The target was a fimbrillin family protein from Dysgonomonas.

Target sequence: MKKSFFLTAIAVSLFSLNSCSNDDDPVTPSGRDAVLKIQAGITAIDVGGTKASVVSAFPEGTNIGLFVTSGSLGDNNNSYKENDNALSVFRNGIWNQTPEIRLTGDNATVYAYYPYSSNNTDGRSVFVDHATQQDYMYGTHTPGQSAINKDNPAVSLTMKHAMALVQFNISKFNYPWSGKLTRIEIANTDKKTIIYNEGTMDISTGIIKNTEGKNRPATLQTYSDVHPLLTIPEKPSQSEAEFLKVFVLPVSSTGAEGDVVFKFTIDERIYTWKVPANTAWKGGTKNTYTVTISGSSLKIGNVNISDWTGGISANLIITD

Starting binder sequence: MEEEVRVIRDDDDYRYVLVRKLGAIYLRIRRKENIYTLYVPLGPDGDRAEIERQLILRGLYLD

Structure prediction before any mutation:
């Protein structure tokens, strides 16, 4: 018999929740295990970690993956190993793990990543693929908390962005056509291996190890025959929410000028801009380019680099 | 159990399907080259405006 159906669609036993219904207190006395509770407000902070704000950034239904360890992430003798890559779902203001994660007297470290995939079995090697243009995040305990165990089972998490955000404020000047932008591409030239489309993330550090040979461009495009990504306006937007956003696996240096290019498809023509030598797009940063298209040319001003704070970012597309 | 609502896109590299799961709508993205499935939350079931906004941000559209 080769059909093993571990449909672990465990009917959620609310009995465990009911036994904790009056015990939202993170300190549970006695010798029995306690249920891990993730506090609803997950904090996102910049790479520096010195400015923190509490942001409830995750929308309803968000899935995060959890690794709970009694030592370093990936240790073979982890007393919490049975919980590897546990699914946590945000619903009705509550982070729900099914099955519940039970804490013993061993101090626990909780590592989290977003977005969840059941395929991630190793927290030091979480798959990242920019083709889906997701805001990959990682995190652990908000600093300053007491040790987490059966006597203190509630934890607050701080999540950080692992990707680099490259975003565009695009306008036209003396450009006589419609201004229908349909594609943005951030690409290697001449078989360069600077832009990677795949990697693996260590969720304890947020460091992405690039996958050799995976050098396809980062792309934002419309999948509609009639809707552009943007009808390019006459003036730059004053709102970051209107910027077109491309997630890129972090780049420490682009090398020589033009080893990486931006390509914009506007009114079915491709406009190419050579990225300057030694450009860096660091994890957890926003890299904002102000782009002006005119008659036959594309002008891009100085890049503005800022720390990336807040919750999940998504690509902004402005349609007619 | 997830319920398939609609195929959004099926290209050479990926298949994109809207699914309903546990009261939320997800974009299920399945890579064709290797087995890898990603679930992107788009919003609560019934929040059509938010679901559409999330799709549009990705260049995707409901018909």
């Amino acid at each position: 018999m080769k059909k093993s159906f571990f449909l672990t669609a465990i009917a959620v036993s609310l009995f465990s929740l009911n036994s904790c219904s009056n015990d939202d207190d993170p300190v549970t006395p006695s010798g029995r295990d306690a249920v891990l509770k993730i506090q609803a407000g997950i904090t996102a902070i910049d790479v520096g970690g010195t400015k923190a704000s509490v942001v409830s950034a995750f929308p309803e239904g968000t899935n995060i993956g959890l690794f709970v360890t009694s030592g370093s992430l990936g240790d073979n003798n982890n007393s919490y190993k049975e919980n590897d890559n546990a699914l946590s779902v945000f619903r009705n203001g509550i982070w729900n793990q099914t099955p519940e994660i039970r804490l013993t007297g061993d101090n626990a470290t909780v590592y989290a990543y977003y977005p969840y995939s059941s395929n991630n079995t190793d927290g030091r090697s979480v798959f990242v693929d920019h083709a889906t243009q997701q805001d990959y995040m990682y995190g652990t305990h908000t600093p300053g908390q007491s040790a987490i165990n059966k006597d203190n089972p509630a934890v607050s998490l701080t999540m950080k962005h692992a990707m680099a955000l490259v975003q565009f404020n695009i306008s036209k000047f003396n450009y006589p056509w419609s201004g229908k932008l349909t594609r943005i591409e951030i690409a290697n030239t001449d078989k360069k291996t600077i832009i990677y489309n795949e990697g693996t993330m260590d969720i304890s550090t947020g460091i992405i190890k690039n996958t050799e040979g995976k050098n396809r461009p980062a792309t934002l495009q419309t999948y509609s025959d009639v809707h552009p990504l943007l009808t390019i306006p006459e003036k730059p937007s004053q709102s970051e929410a209107e910027f077109l956003k491309v997630f890129v696996l972090p780049v420490s240096s682009t090398g020589a000028e033009g080893d990486v290019v931006f390509k914009f498809t506007i009114d079915e023509r491709i406009y190419t801009w050579k990225v300057p030598a030694n450009t860096a797009w660091k994890g957890g940063t926003k890299n904002t380019y102000t782009v002006t298209i005119s008659g036959s040319s594309l002008k891009i001003g100085n890049v503005n680099i800022s720390d990336w704070t807040g919750g999940i970012s998504a690509n902004l597309i402005i349609t007619d | 159990m997830e319920e398939e609502v609609r195929v959004i896109r099926d290209d050479d590299d990926y298949r994109y399907v809207l699914v309903r799961k546990l009261g939320a709508i997800y974009l299920r993205i399945r890579r064709k080259e290797n087995i890898y499935t990603l679930y992107v939350p788009l919003g609560p079931d019934g929040d059509r405006a938010e679901i559409e906004r999330q799709l549009i941000l990705r260049g995707l559209y409901l018909d």

All structures and effects reported here were computed from models of the complex, not measured.

## Trial 1: R31E

The mutation R31E reversed a charge in strand 3 of the binder, where arginine had rested against target F127 and formed a salt bridge with E198, close to the like-charged K214. Predicted affinity decreased, and the starting sequence remained the working design. The variant could not be placed reliably on the target, but glutamate probably turned the attraction to E198 into repulsion.

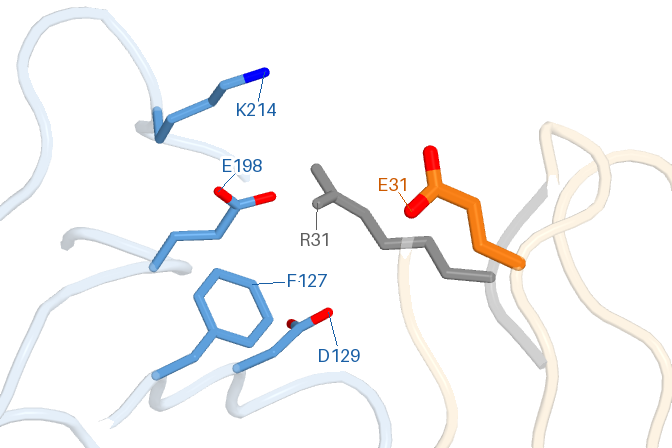
R31E overlaid on the earlier pose near target F127, D129, E198 and K214, with the old side chain in gray, the new one in orange and target residues in blue. In every panel, a dashed line is a polar contact in that particular model; the description keeps to bonds found in a majority of the models.

## Trial 2: Y14D

In strand 2, Y14D replaced a tyrosine that hydrogen-bonded to target D129 and lay against A131 and T132. The mutation was predicted to be deleterious and was dropped. No dependable binding geometry emerged; aspartate presumably covered less of this surface while bringing a negative charge toward D129.

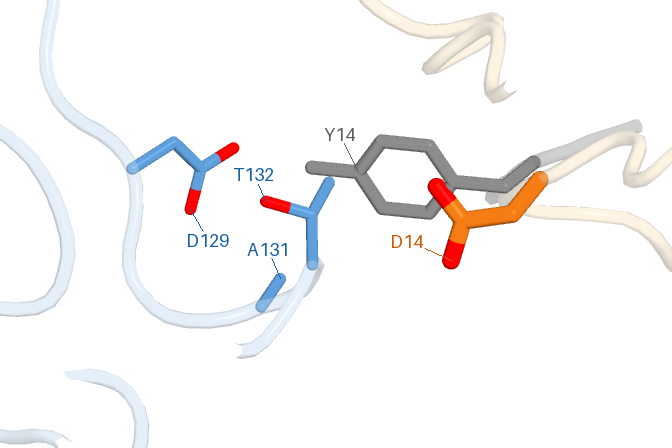
Y14D with target D129, A131 and T132.

## Trial 3: L57P

Binder L57, in helix 1, was in contact with target L316 before the mutation L57P. This variant came out behind in the prediction and was set aside. Its position on the target was uncertain, but proline lacks the amide hydrogen needed for helical hydrogen bonding and may have distorted the helix.

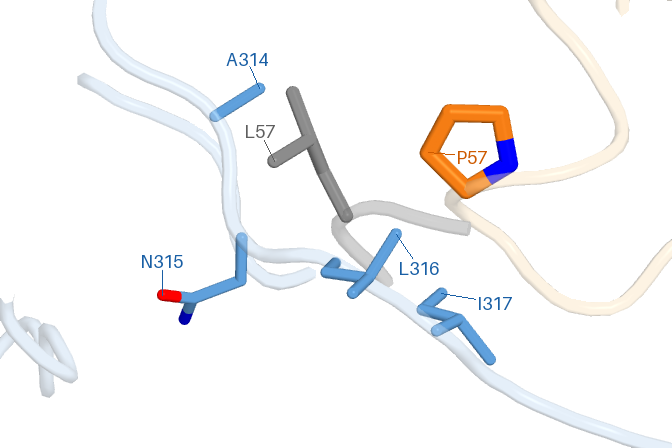
L57P beside target A314, N315, L316 and I317.

## Trial 4: L57A

L57A shortened the same leucine, removing the branch that reached target L316. The change was predicted to be neutral, and the working design kept leucine. Alanine touched target N315 instead. Tolerance of this small, helix-favoring residue suggested that the proline penalty had come from the backbone more than from the missing leucine contact.

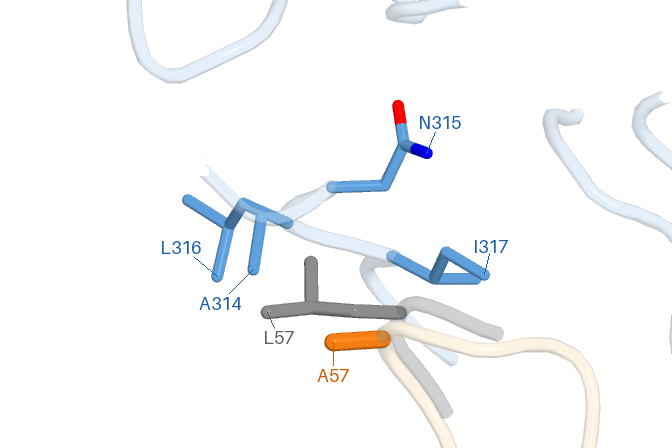
L57A beside target A314, N315, L316 and I317.

## Trial 5: Y16A

Y16A removed an aromatic ring from strand 2 that had only grazed target A131. The variant was predicted to bind more weakly and was not kept. It had no reliable placement, and so slight a contact did not explain the loss. The ring may have supported the binder's own fold.

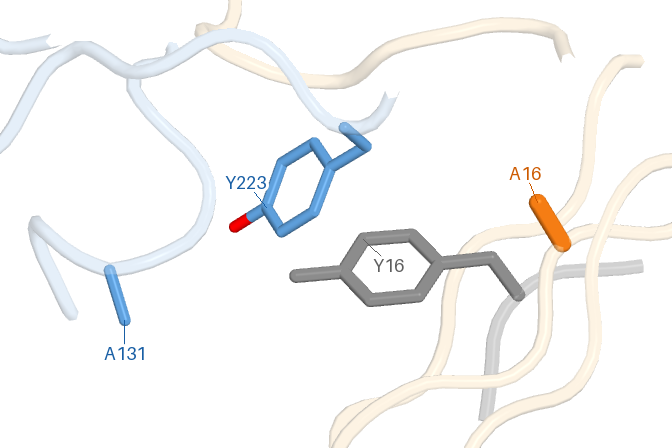
Y16A overlaid on the earlier pose, with target A131 and Y223.

## Trial 6: Y26N

The strand 3 tyrosine replaced in Y26N lay over target G61 and hydrogen-bonded to its backbone. The mutation was predicted to destabilize the complex, so tyrosine stayed. Although the new geometry was uncertain, asparagine was probably too short to preserve that bond, and it offered no ring to cover the backbone that a glycine leaves exposed.

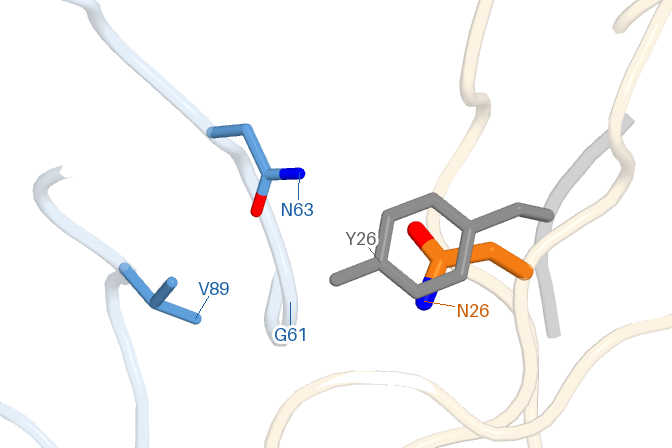
Y26N overlaid on the earlier pose, with target G61, N63 and V89.

## Trial 7: L22D

L22D put an acidic residue into a binder loop, where leucine had made only glancing contact with target R91. Predicted affinity increased greatly, and the variant became the working design. Aspartate also made little contact with R91 in this model, so direct contacts did not account for the gain. Attraction between opposite charges, which does not require close packing, was a plausible cause, as was a better fit of a polar residue to the loop.

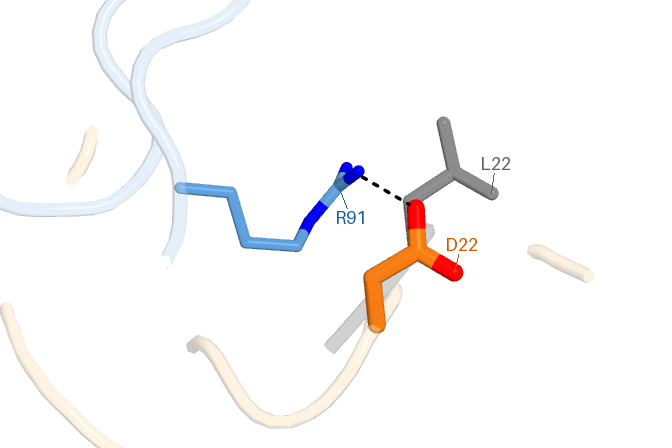
L22D near target R91.

## Trial 8: L38F

With D22 in place, L38F enlarged a strand 4 side chain that sat against target P115 and T132. The variant came out behind the working design in the prediction and was discarded. Phenylalanine retained both contacts and reached target S117. Elsewhere, binder I29 met target T132, and binder Y36 gained contact with target N119 but lost its hydrogen bond to Y136. The larger ring may have crowded Y36 out of its preferred position.

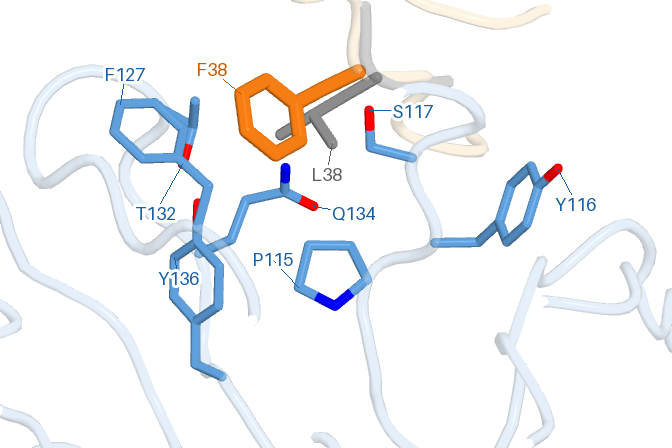
L38F among target P115, Y116, S117, F127, T132, Q134 and Y136.

## Trial 9: P41H

Further along strand 4, P41H replaced a proline resting on target G61 and T62. Predicted affinity fell sharply, and proline was retained. No trustworthy arrangement of the complex was obtained. Histidine may have been too bulky for this close approach to the target backbone, or the strand may have depended on the rigidity of proline.

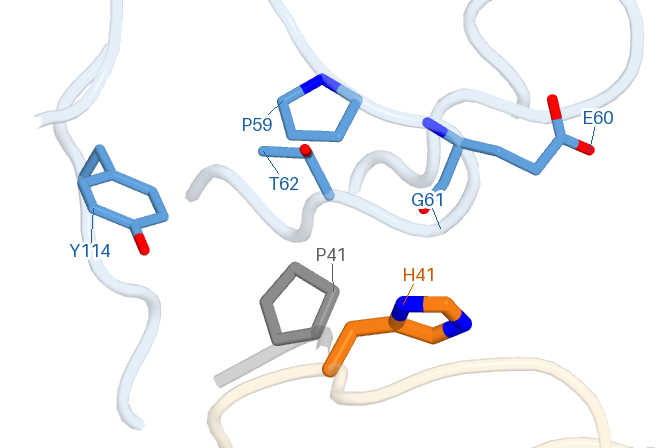
P41H with target P59, E60, G61, T62 and Y114.

## Trial 10: T37V

T37V exchanged a hydroxyl for a methyl group at a strand 4 position whose backbone hydrogen-bonded to target S117. It was predicted to be strongly deleterious and was rejected. The backbone bond survived, leaving no local explanation. Binder I29, Y36 and L57 gained contacts with target T132, N119 and N315, respectively, while hydrogen bonds from binder Y36 to target Y136 and from binder Y61 to the target P228 backbone disappeared. The hydroxyl may therefore have helped to align the interface indirectly.

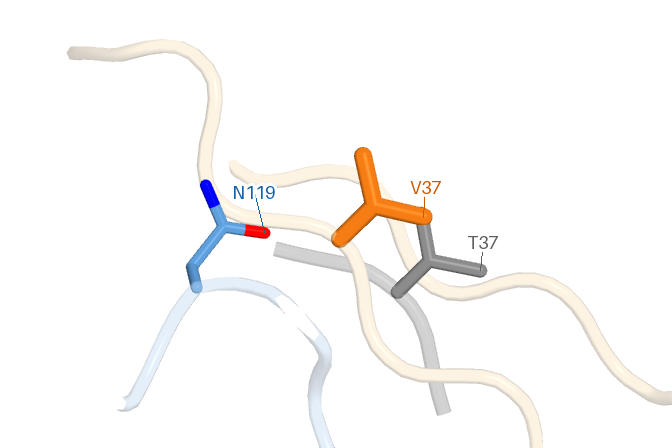
T37V near target N119.

## Trial 11: D22S

D22S removed the charge from the loop aspartate that lightly brushed target R91. The variant was predicted to bind more weakly, and D22 stayed. Serine actually lay against R91 and hydrogen-bonded to it through both backbone and side chain. Binder Y14 and I29 also gained contact with target T132, while binder Y36 traded its bond to target Y136 for contact with N119. These additions apparently did not compensate, suggesting that negative charge mattered more here than close contact.

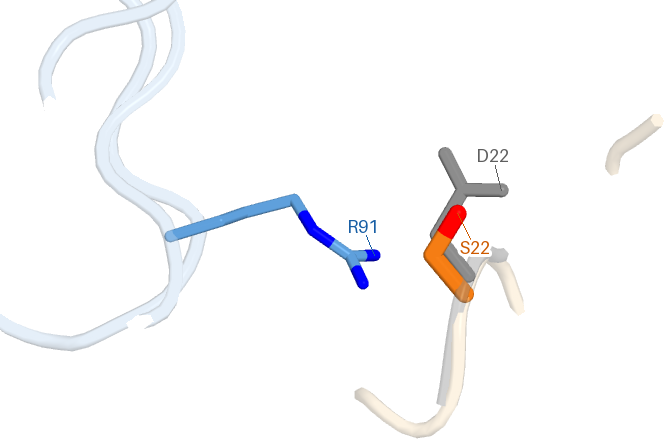
D22S near target R91.

## Trial 12: A24V

In strand 3, A24V enlarged an alanine that had no consistent contact with the target. The mutation was predicted to stabilize the complex and joined L22D in the working design. Valine reached target E60, and binder L57 now lay against target F243. The branched side chain probably filled unused space at the interface, and its preference for β-strands may also have steadied the binder.

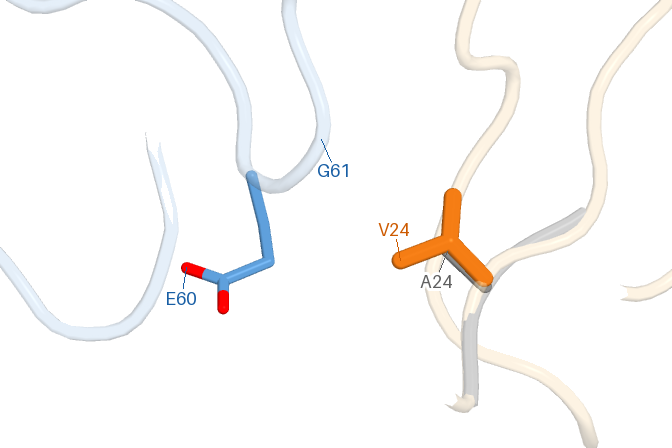
A24V with target E60 and G61.

## Trial 13: N34L

N34L placed a hydrophobic residue in a binder loop, where asparagine had only skimmed target F127. Predicted affinity decreased, leaving the working design unchanged. Leucine found no lasting partner, binder R31 lost contact with F127, and binder E33 no longer lay near target E198 or formed its salt bridge with K214. Asparagine readily adopts turn conformations that leucine disfavors, so it may have shaped the loop that positioned these neighbors.

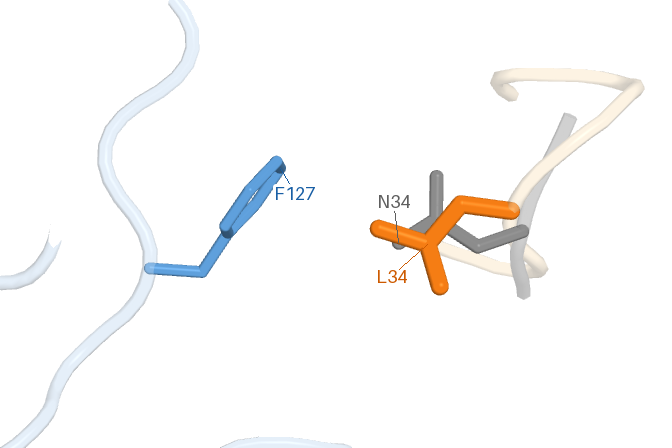
N34L near target F127.

## Trial 14: R31T

R31T shortened the strand 3 arginine, which in the working design lay against target F127 and formed salt bridges with D129 and E198, with K214 nearby. The variant came out far behind in the prediction and was not adopted. Threonine scarcely reached D129, and the binder shifted on the target. Binder Y14 gained contact with target T132, and binder N34 met F127 and hydrogen-bonded to E198, but binder Y36 and L57 lost their respective links to target Y136 and F243. A short, neutral residue seemed unable to hold this acidic patch.

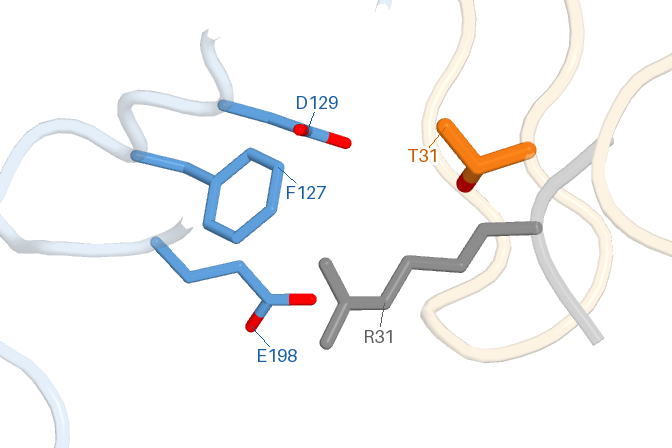
R31T with target F127, D129 and E198.

## Trial 15: R31Y

R31Y substituted an aromatic ring for the same arginine, the partner of target F127, D129 and E198. It was predicted to destabilize the complex severely, and arginine was retained. Tyrosine contacted target F127, D129 and T132 and hydrogen-bonded to D129. Binder Y14 gained contact with T132 as binder L38 lost it, while binder L57 left target F243 and binder Y61 lost its bond to the P228 backbone. Bulk and hydrogen bonding thus appeared to be poor substitutes for positive charge.

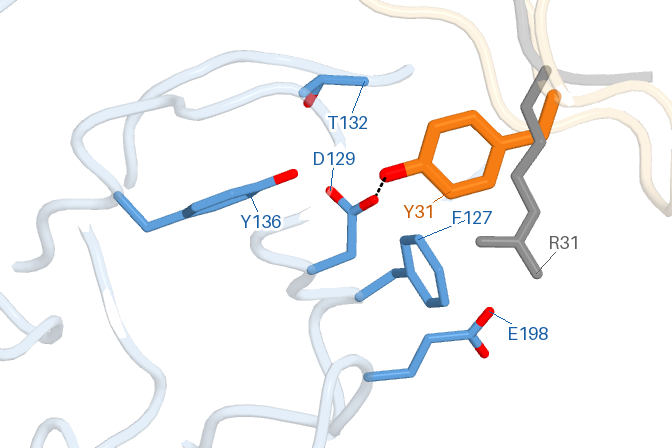
R31Y with target F127, D129, T132, Y136 and E198.

## The resulting design

The best design overall carried L22D and A24V and was predicted to bind far more tightly than the starting sequence, with a confidently modelled interface.

Final binder sequence: MEEEVRVIRDDDDYRYVLVRKDGVIYLRIRRKENIYTLYVPLGPDGDRAEIERQLILRGLYLD

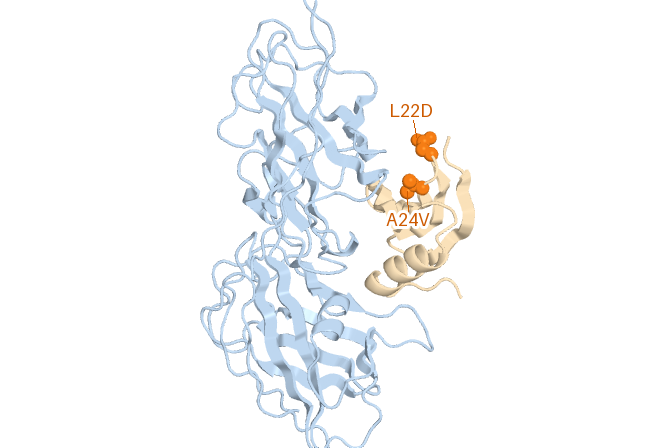
The whole final complex, with the target in pale blue, the binder in pale orange and the side chains changed by L22D and A24V as orange spheres.

The predictions favored complementary charge at binder positions 22 and 31. Aspartate at 22 formed a salt bridge with target R91 in the final model, and arginine at 31 paired with target D129 and E198 while covering F127. Neutral replacements fell behind at both positions, even when they made hydrogen bonds.

The preferred packing residues on the binder were tyrosine at 14 against target D129 and A131, tyrosine at 26 and proline at 41 over G61, valine at 24 beside E60, and leucine at 38 against P115 and T132. Binder Y16, N34 and T37 were also favored over their tested replacements, despite little side-chain contact with the target. Binder Y36 hydrogen-bonded to target Y136, and binder R9 and the C-terminal loop engaged the target loop from Y223 to P228, although none of these was mutated.

Binder position 57 tolerated alanine, but the predictions argued against proline in that helical position. They also disfavored acidic residues facing target D129 or E198, larger rings at binder positions 38 and 41, and hydrophobic replacements at 34 and 37.